Shaping a minibinder against a PIN-like protein from Halorutilus salinus

The binder covers a surface of the DUF5615 family PIN-like protein from Halorutilus salinus where strands meet short stretches of helix and loop, mixing aromatic side chains, exposed backbone and several arginines.

The target sequence is: MGFVADEHVPSAVINALRSKGYNVLHAPEVYAQGDDDPELLQNCAKDGRVLLTNDRDFVRLADEKEHSGVIIYTDQKRPPREVLRAVIRIDDAYSGNLKNRTVWLGGWV

The starting binder, 93 residues long, is: SDEKLRKLAIKLLKVILEAKKKGLNAHDAFSEIMKKDPEIQKKAEEIEELGISADATIEELEKVIKEAKKAKNVKKYLKKSFKEIREKLRKNQ

Structure prediction before any mutation:
């Protein structure tokens, strides 16, 4: 399972995922600055990557467009190890495939 | 006291409970109501802060729903209850 973390995901979360072996791209580093939300979701889908985001606007967009997965992570105070555990459990539960699925991370902690 | 938060939290808890009783994926049920219920979407940040987990057992969910209906401070009650539930889950892993 590969990820794109949006600009608001803490670096500690990104680093925790990477240390477990996940391939995580940070959106400002790999996509054009100024991309709007539909462009970000489309880029993630083209790359076959799950979008990790705190922006609930992606819930609506994910219903309208095909994508490789969206994980909603809104509680930015949550310890990185809890986020990592939840991601591992999500990955296992869906066999690494979140195509067209929106997942609320808070339900997995 | 925020009675709307109590109502919405109990609604989420009941959705999880019913999914578990039917042998359905409780995590899918959690994500579905968070996605589709407009009242829950309006308070999503407050609801997520409660720490409600789809991993809670049927027995735990039934107790929490009963107590949440009568708790004077539902936010404090749910946060504490789910902290304890998460701690028990971690000890079993």
């Amino acid at each position: 399972m590969g990820f794109v973390a949006d600009e608001h995901v803490p670096s500690a979360v990104i680093n925790a995922l990477r240390s477990k072996g996940y391939n995580v791209l940070h959106a400002p580093e790999v996509y054009a600055q100024g991309d709007d939300d539909p462009e970000l979701l489309q880029n993630c889908a083209k790359d076959g990557r799950v979008l990790l985001t705190n922006d609930r606007d992606f819930v609506r967009l994910a219903d309208e467009k095909e994508h490789s997965g969206v994980i909603i992570y809104t509680d930015q105070k949550r310890p990185p190890r809890e986020v990592l555990r939840a991601v591992i459990r999500i990955d296992d539960a869906y066999s690494g495939n979140l195509k067209n699925r929106t997942v609320w991370l808070g339900g997995w902690v | 006291s925020d009675e709307k938060l109590r109502k919405l939290a109990i609604k989420l808890l009941k959705v999880i409970l019913e999914a578990k009783k039917k042998g359905l994926n409780a995590h899918d049920a959690f994500s579905e109501i968070m996605k589709k219920d407009p009242e829950i979407q309006k308070k999503a940040e407050e609801i997520e802060e409660l720490g409600i987990s789809a991993d809670a057992t049927i027995e735990e969910l039934e107790k929490v729903i009963k107590e949440a209906k009568k708790a004077k401070n539902v936010k404090k009650y749910l946060k504490k209850s789910f902290k304890e539930i998460r701690e028990k889950l971690r000890k079993n892993q």

Every structure, gain, loss and tie described here is computed rather than measured. Replacements are always in the binder, and each design is built from, and compared with, the best design so far.

Binder Ser31 hydrogen-bonds to the backbone of target Trp104, while Lys35 touches target Val59 and forms a salt bridge with Asp63. Is the binder improved by Ser31 to Ile and Lys35 to Phe? It appears not; predicted binding hardly changes, and neither is kept. Ile31 lies along target Thr102, Val103 and Trp104, and Phe35 reaches Arg56, Val59, Ile72, Thr74 and Trp104. The added nonpolar contact may only offset the polar bonds given up.

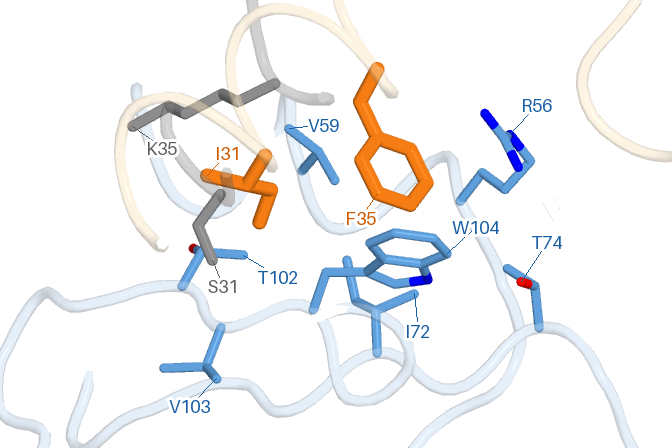
Ser31 to Ile and Lys35 to Phe near target Val59 and Trp104, with old side chains gray, new ones orange and target residues blue. Only one of the repeated predictions is pictured each time, with dashes for its possible hydrogen bonds; the description keeps to bonds found in a majority of the models.

Binder Gln41, in the third helix, only grazes target Arg56. With Gln41 to Leu and Lys35 to Met, would the binder lose grip? No, its predicted grip tightens greatly, and both are carried forward. Met35 meets target Val59, Thr102 and Trp104, while Leu41 rests against Arg56, Val59 and Trp104 and hydrogen-bonds to Arg56 through its backbone. Together they probably bury a nonpolar patch that suits them better than polar side chains.

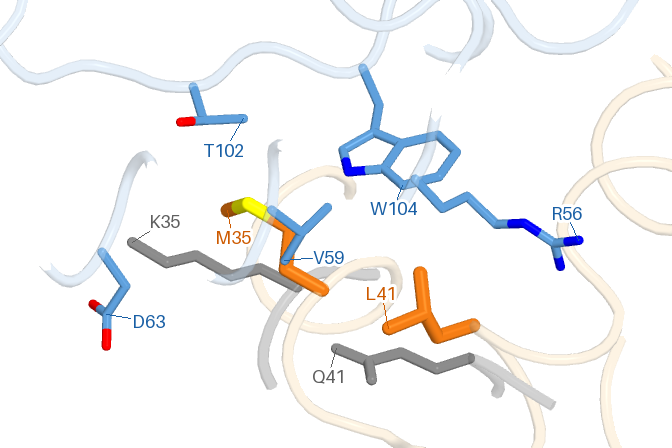
Lys35 to Met and Gln41 to Leu near target Arg56, Val59 and Trp104.

Binder Arg90, in the fifth helix, pairs with target Glu82 but lies against the like-charged Arg85. Is Arg90 to His better, worse or the same? About the same in the prediction, so Arg90 stays. Histidine still touches target Arg85, and losing both an attraction and a repulsion may even out.

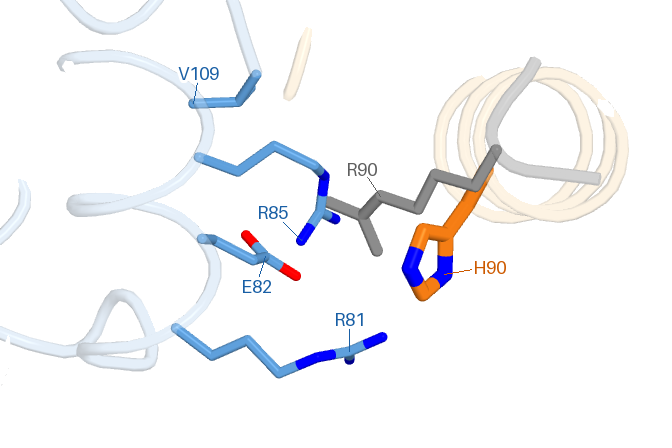
Arg90 to His near target Glu82 and Arg85.

Binder Leu41 touches target Arg56, Val59 and Trp104. Does Leu41 to Ile make a weaker binder? Yes, a far weaker one by prediction. Isoleucine keeps the backbone hydrogen bond but loses the side-chain packing. It branches closer to the backbone than leucine, so shape seems to matter here as well as hydrophobicity.

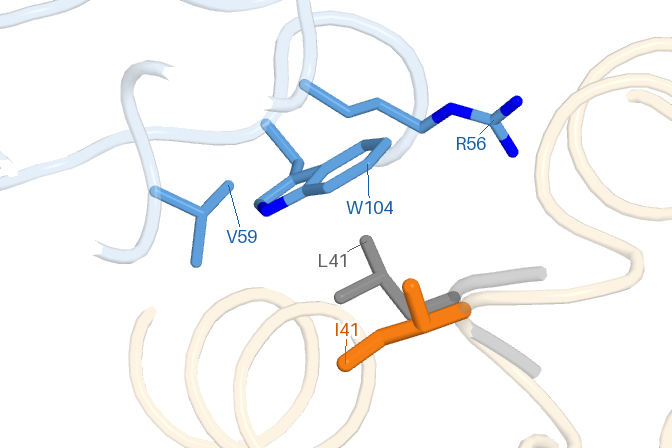
Leu41 to Ile near target Arg56, Val59 and Trp104.

Binder Met34 rests on target Trp104, and binder Arg86 on target Val109. How does predicted affinity respond to Met34 to Arg and Arg86 to Glu? It falls steeply. No reliable bound arrangement emerges, so there are no new contacts to read. A charge may be unwelcome in the nonpolar cluster around the tryptophan, though either replacement could be responsible.

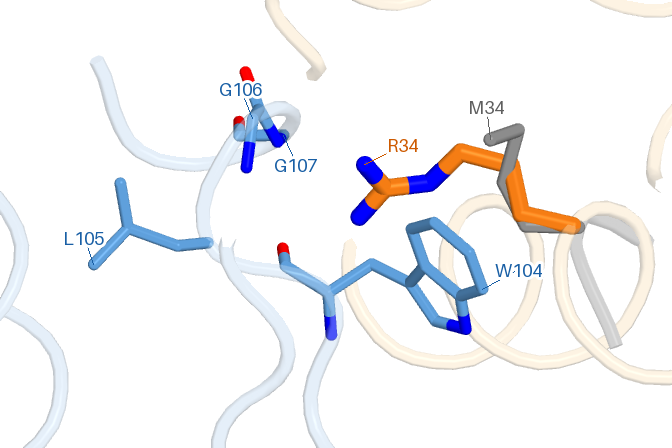
Met34 to Arg, laid onto the earlier design's pose, near target Trp104 and Leu105.

Binder Glu45 touches target Thr74, and Glu49 sits near the like-charged target Asp75. Do Glu45 to Asp and Glu49 to Asp improve recognition? No, predicted recognition worsens. Asp45 only brushes target Arg56 and Thr74, Asp49 remains near Asp75, and binder Glu48 loses its bond to the Asp75 backbone. Shortening both acids may cost contact without relieving the repulsion.

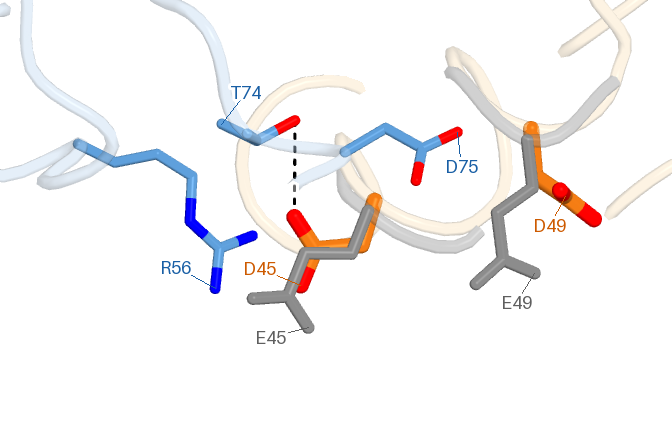
Glu45 to Asp and Glu49 to Asp near target Arg56, Thr74 and Asp75.

Binder Leu89 has no lasting contact with the target. Is the binder improved by Leu89 to Phe? It appears so; predicted binding strengthens, and Phe89 is kept. The ring reaches the target's own Arg89, plausibly because an aromatic face pairs well with arginine's flat, charged end.

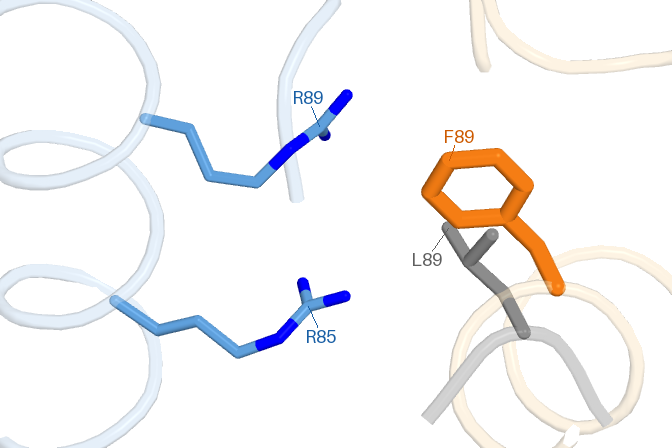
Leu89 to Phe near target Arg85 and Arg89.

Binder Glu48 hydrogen-bonds to target Thr74 and the backbone of Thr74 and Asp75, and touches Trp104; Phe89 leans on target Arg89. Would Glu48 to Ser with Phe89 to Tyr loosen the grip? Yes, the modelled grip loosens greatly. Ser48 bonds to target Thr74 and, through its backbone, Arg78, but misses the loop backbone and Trp104. Tyr89 makes no stable contact. Serine is probably too short, although both losses may contribute.

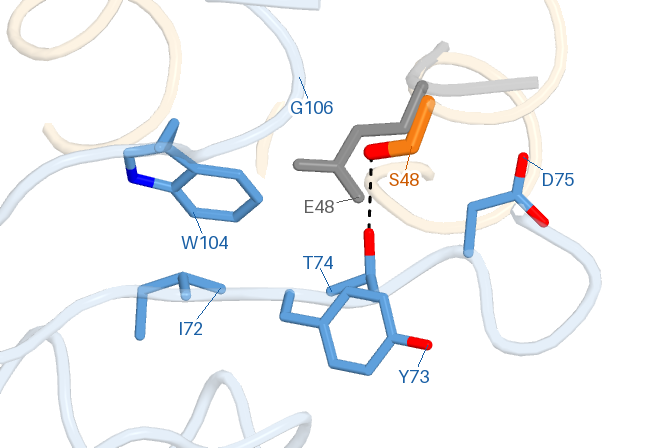
Glu48 to Ser near target Thr74, Asp75 and Trp104.

In the binder's second helix, Asp28 bonds to target Tyr94 and Arg101, Phe30 covers Trp104, Gly106 and Gly107, and Ser31 bonds to the Trp104 backbone. Is a design with Asp28 to Glu, Phe30 to Tyr and Ser31 to Asp better, worse or the same? Better, as computed, and all three are carried forward. Glu28 keeps the salt bridge to target Arg101 but releases Tyr94, and Tyr30 covers the same residues as before. Asp31 keeps the backbone bond and adds contact with target Val103 and Trp104. That closer fit may help, but no replacement can be credited alone.

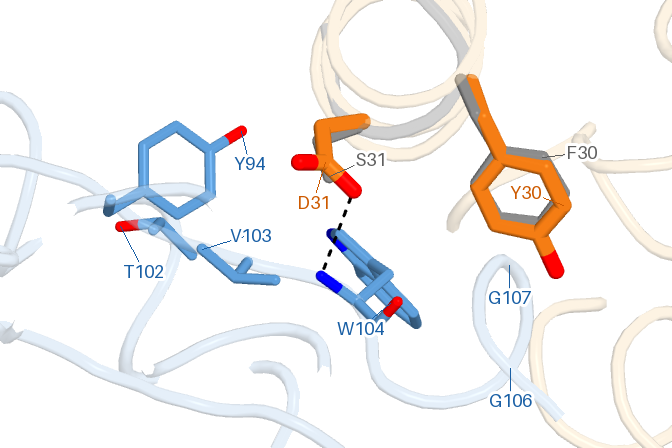
Phe30 to Tyr and Ser31 to Asp near target Val103, Trp104, Gly106 and Gly107.

Binder Leu41 and Glu48 both touch target Trp104, and also hold Arg56 and Thr74 respectively. Do Leu41 to Met and Glu48 to Arg weaken the binder? Yes, predicted binding is far weaker, with no trustworthy placement on the target. Arginine cannot accept hydrogen bonds as glutamate does and brings positive charge toward target Arg78, while methionine may lack leucine's fit.

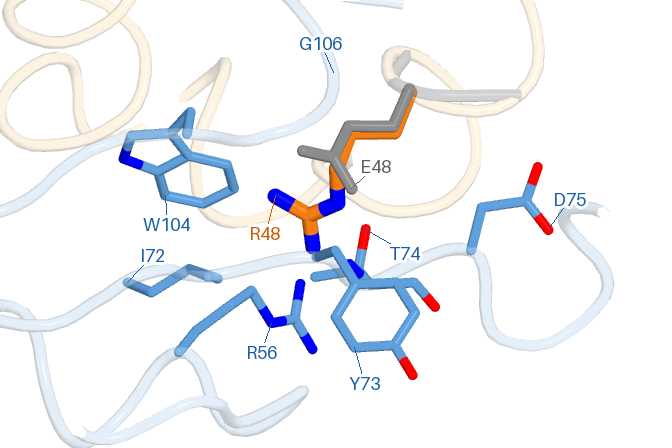
Glu48 to Arg, laid onto the earlier design's pose, near target Thr74, Asp75 and Trp104.

Binder Met35 touches target Val59, Thr102 and Trp104. In a binder loop, Ser53 skims target Gly107 and Val109, and Asp55 pairs with target Arg89. What happens to predicted affinity with Met35 to Lys, Ser53 to Phe and Asp55 to Met? It drops sharply, and the modelled complex becomes uncertain. The starting binder has Lys35 too, so lysine alone seems an incomplete explanation; the lost salt bridge or a crowded loop may contribute.

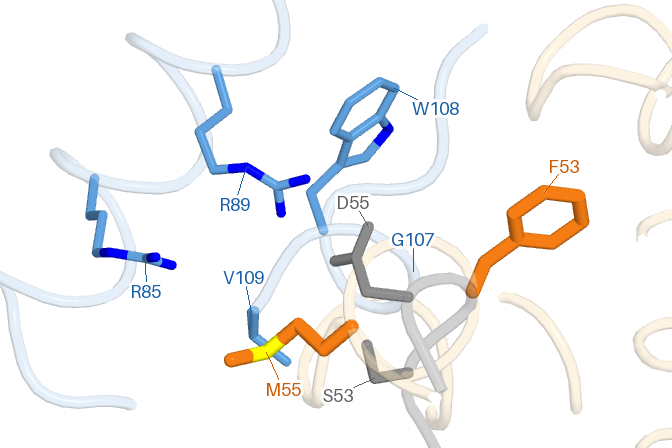
Ser53 to Phe and Asp55 to Met, laid onto the earlier design's pose, near target Arg89, Gly107 and Val109.

Binder Glu28 forms a salt bridge with target Arg101. Does Glu28 to Tyr improve recognition? No; predicted recognition is essentially unaffected, and Glu28 stays. The ring settles against target Tyr94 and Arg101, so aromatic contact can apparently stand in for the charge pair.

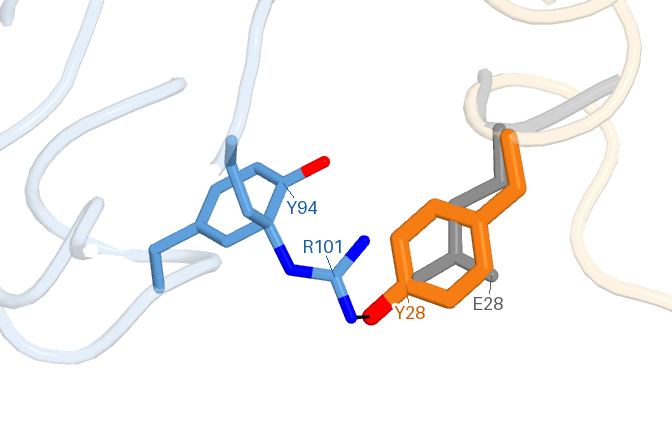
Glu28 to Tyr near target Tyr94 and Arg101.

Binder His27 bonds to the backbone of target Gly107 and touches Trp108, Glu48 holds target Thr74, and Arg86 touches target Val109. Is the binder improved by His27 to Tyr, Glu48 to Ala and Arg86 to Ala? It appears not; predicted binding is much worse. Tyr27 stays against target Trp108 but bonds to Arg89 instead of Gly107. Ala48 scarcely reaches the target, Ala86 loses contact, and binder Met35 leaves Trp104. Removing the Glu48 hydrogen bonds is a likely cost, though it is not isolated.

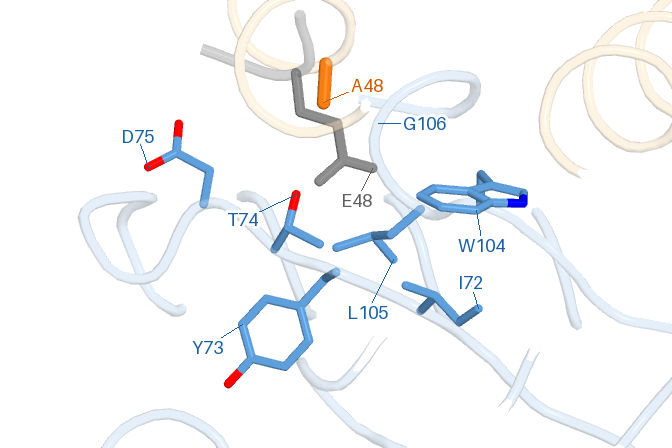
Glu48 to Ala near target Thr74, Asp75 and Trp104.

Binder Asp31 touches target Val103 and Trp104 and bonds to the latter's backbone. Would Asp31 to Pro loosen the grip? Yes, the predicted grip is far looser. Proline keeps only the Trp104 packing, and binder Leu41 slips off target Val59. Since the design with Ile31 loses the same bond without overall harm, proline probably also distorts the helix.

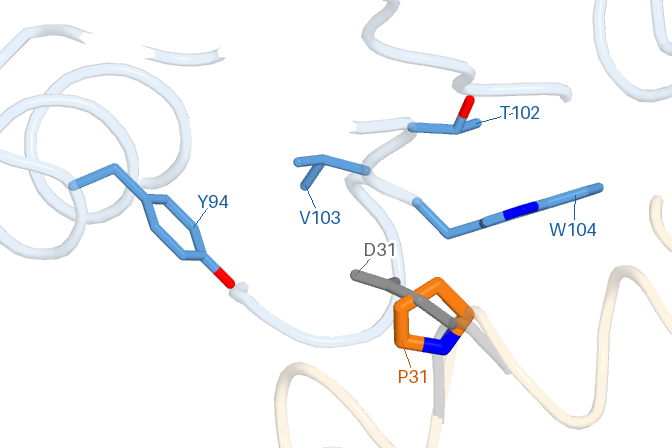
Asp31 to Pro near target Val103 and Trp104.

Binder Lys42 bonds through its backbone to target Arg56, and Glu45 touches target Thr74. Is Lys42 to Met with Glu45 to Asp better, worse or the same? The same, roughly, as modelled, and neither is kept. Met42 retains the bond, which needs no particular side chain, and Asp45 hydrogen-bonds to target Thr74. The earlier loss with Asp45 may therefore reflect Asp49 or the different surroundings.

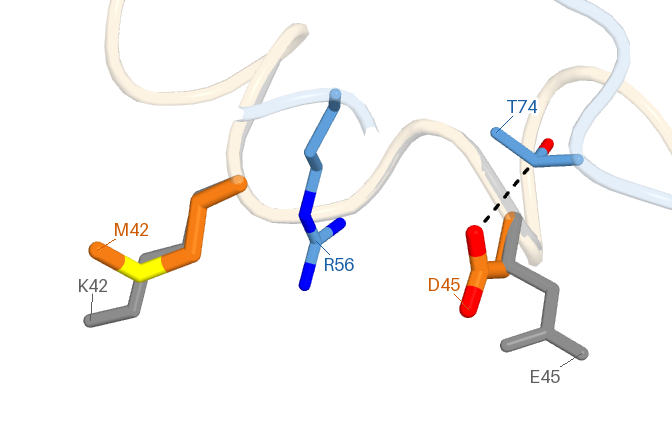
Lys42 to Met and Glu45 to Asp near target Arg56 and Thr74.

Binder His27 and Asp31 bond to the target backbone at Gly107 and Trp104, and Leu41 sits against target Arg56, Val59 and Trp104. Do His27 to Leu, Asp31 to Lys and Leu41 to Trp make a weaker binder? Yes, a much weaker one by prediction, with no dependable bound structure. Leucine's side chain cannot hydrogen-bond, lysine reverses a charge and tryptophan may be too bulky, but these effects cannot be separated.

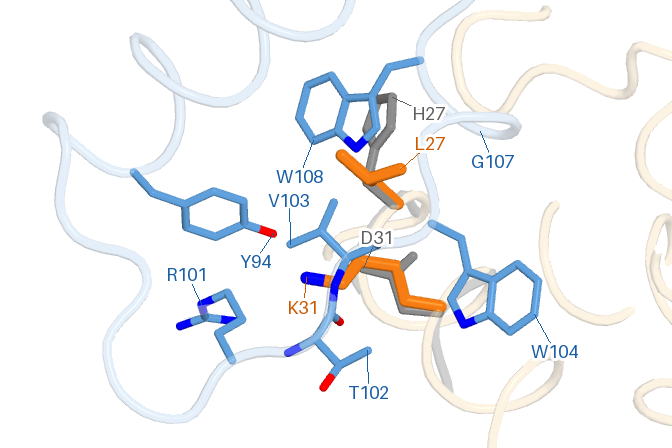
His27 to Leu and Asp31 to Lys, laid onto the earlier design's pose, near target Trp104, Gly107 and Trp108.

The best design overall carries Asp28 to Glu, Phe30 to Tyr, Ser31 to Asp, Lys35 to Met, Gln41 to Leu and Leu89 to Phe. It is predicted to bind far better than the starting binder, with a confidently modelled interface.

Its sequence is: SDEKLRKLAIKLLKVILEAKKKGLNAHEAYDEIMMKDPEILKKAEEIEELGISADATIEELEKVIKEAKKAKNVKKYLKKSFKEIREKFRKNQ

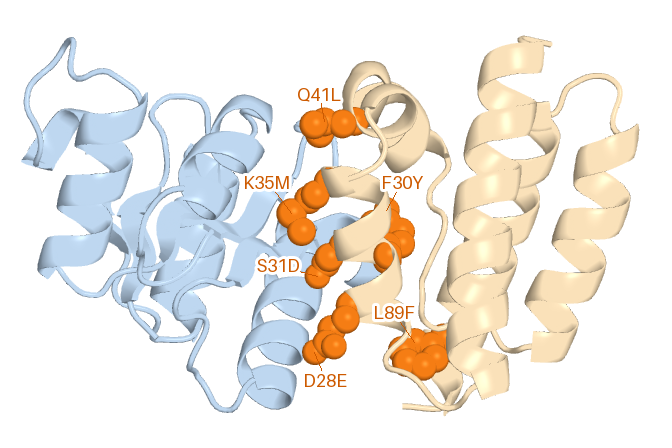
The whole final complex, with the target pale blue, the binder pale orange and side chains that differ from the start as orange spheres.

The predictions favor a binder that surrounds target Trp104 and nearby Val59 with well-fitted, largely nonpolar side chains: an aromatic ring at binder position 30, methionines at 34 and 35, and leucine at 41. Around these they favor hydrogen bonds from His27 to the target's Gly107 backbone, Asp31 to its Trp104 backbone and Glu48 to its Thr74, with Asp55 and Phe89 meeting target Arg89. Binder positions 28, 42 and 90 appear more tolerant.

The clearest things to avoid are isoleucine at binder position 41 and proline at 31. Shortening Glu48 or reversing its charge, putting arginine at 34, and crowding the loop at 53 while removing Asp55 also look risky, though each accompanies other replacements in the designs predicted to bind worse.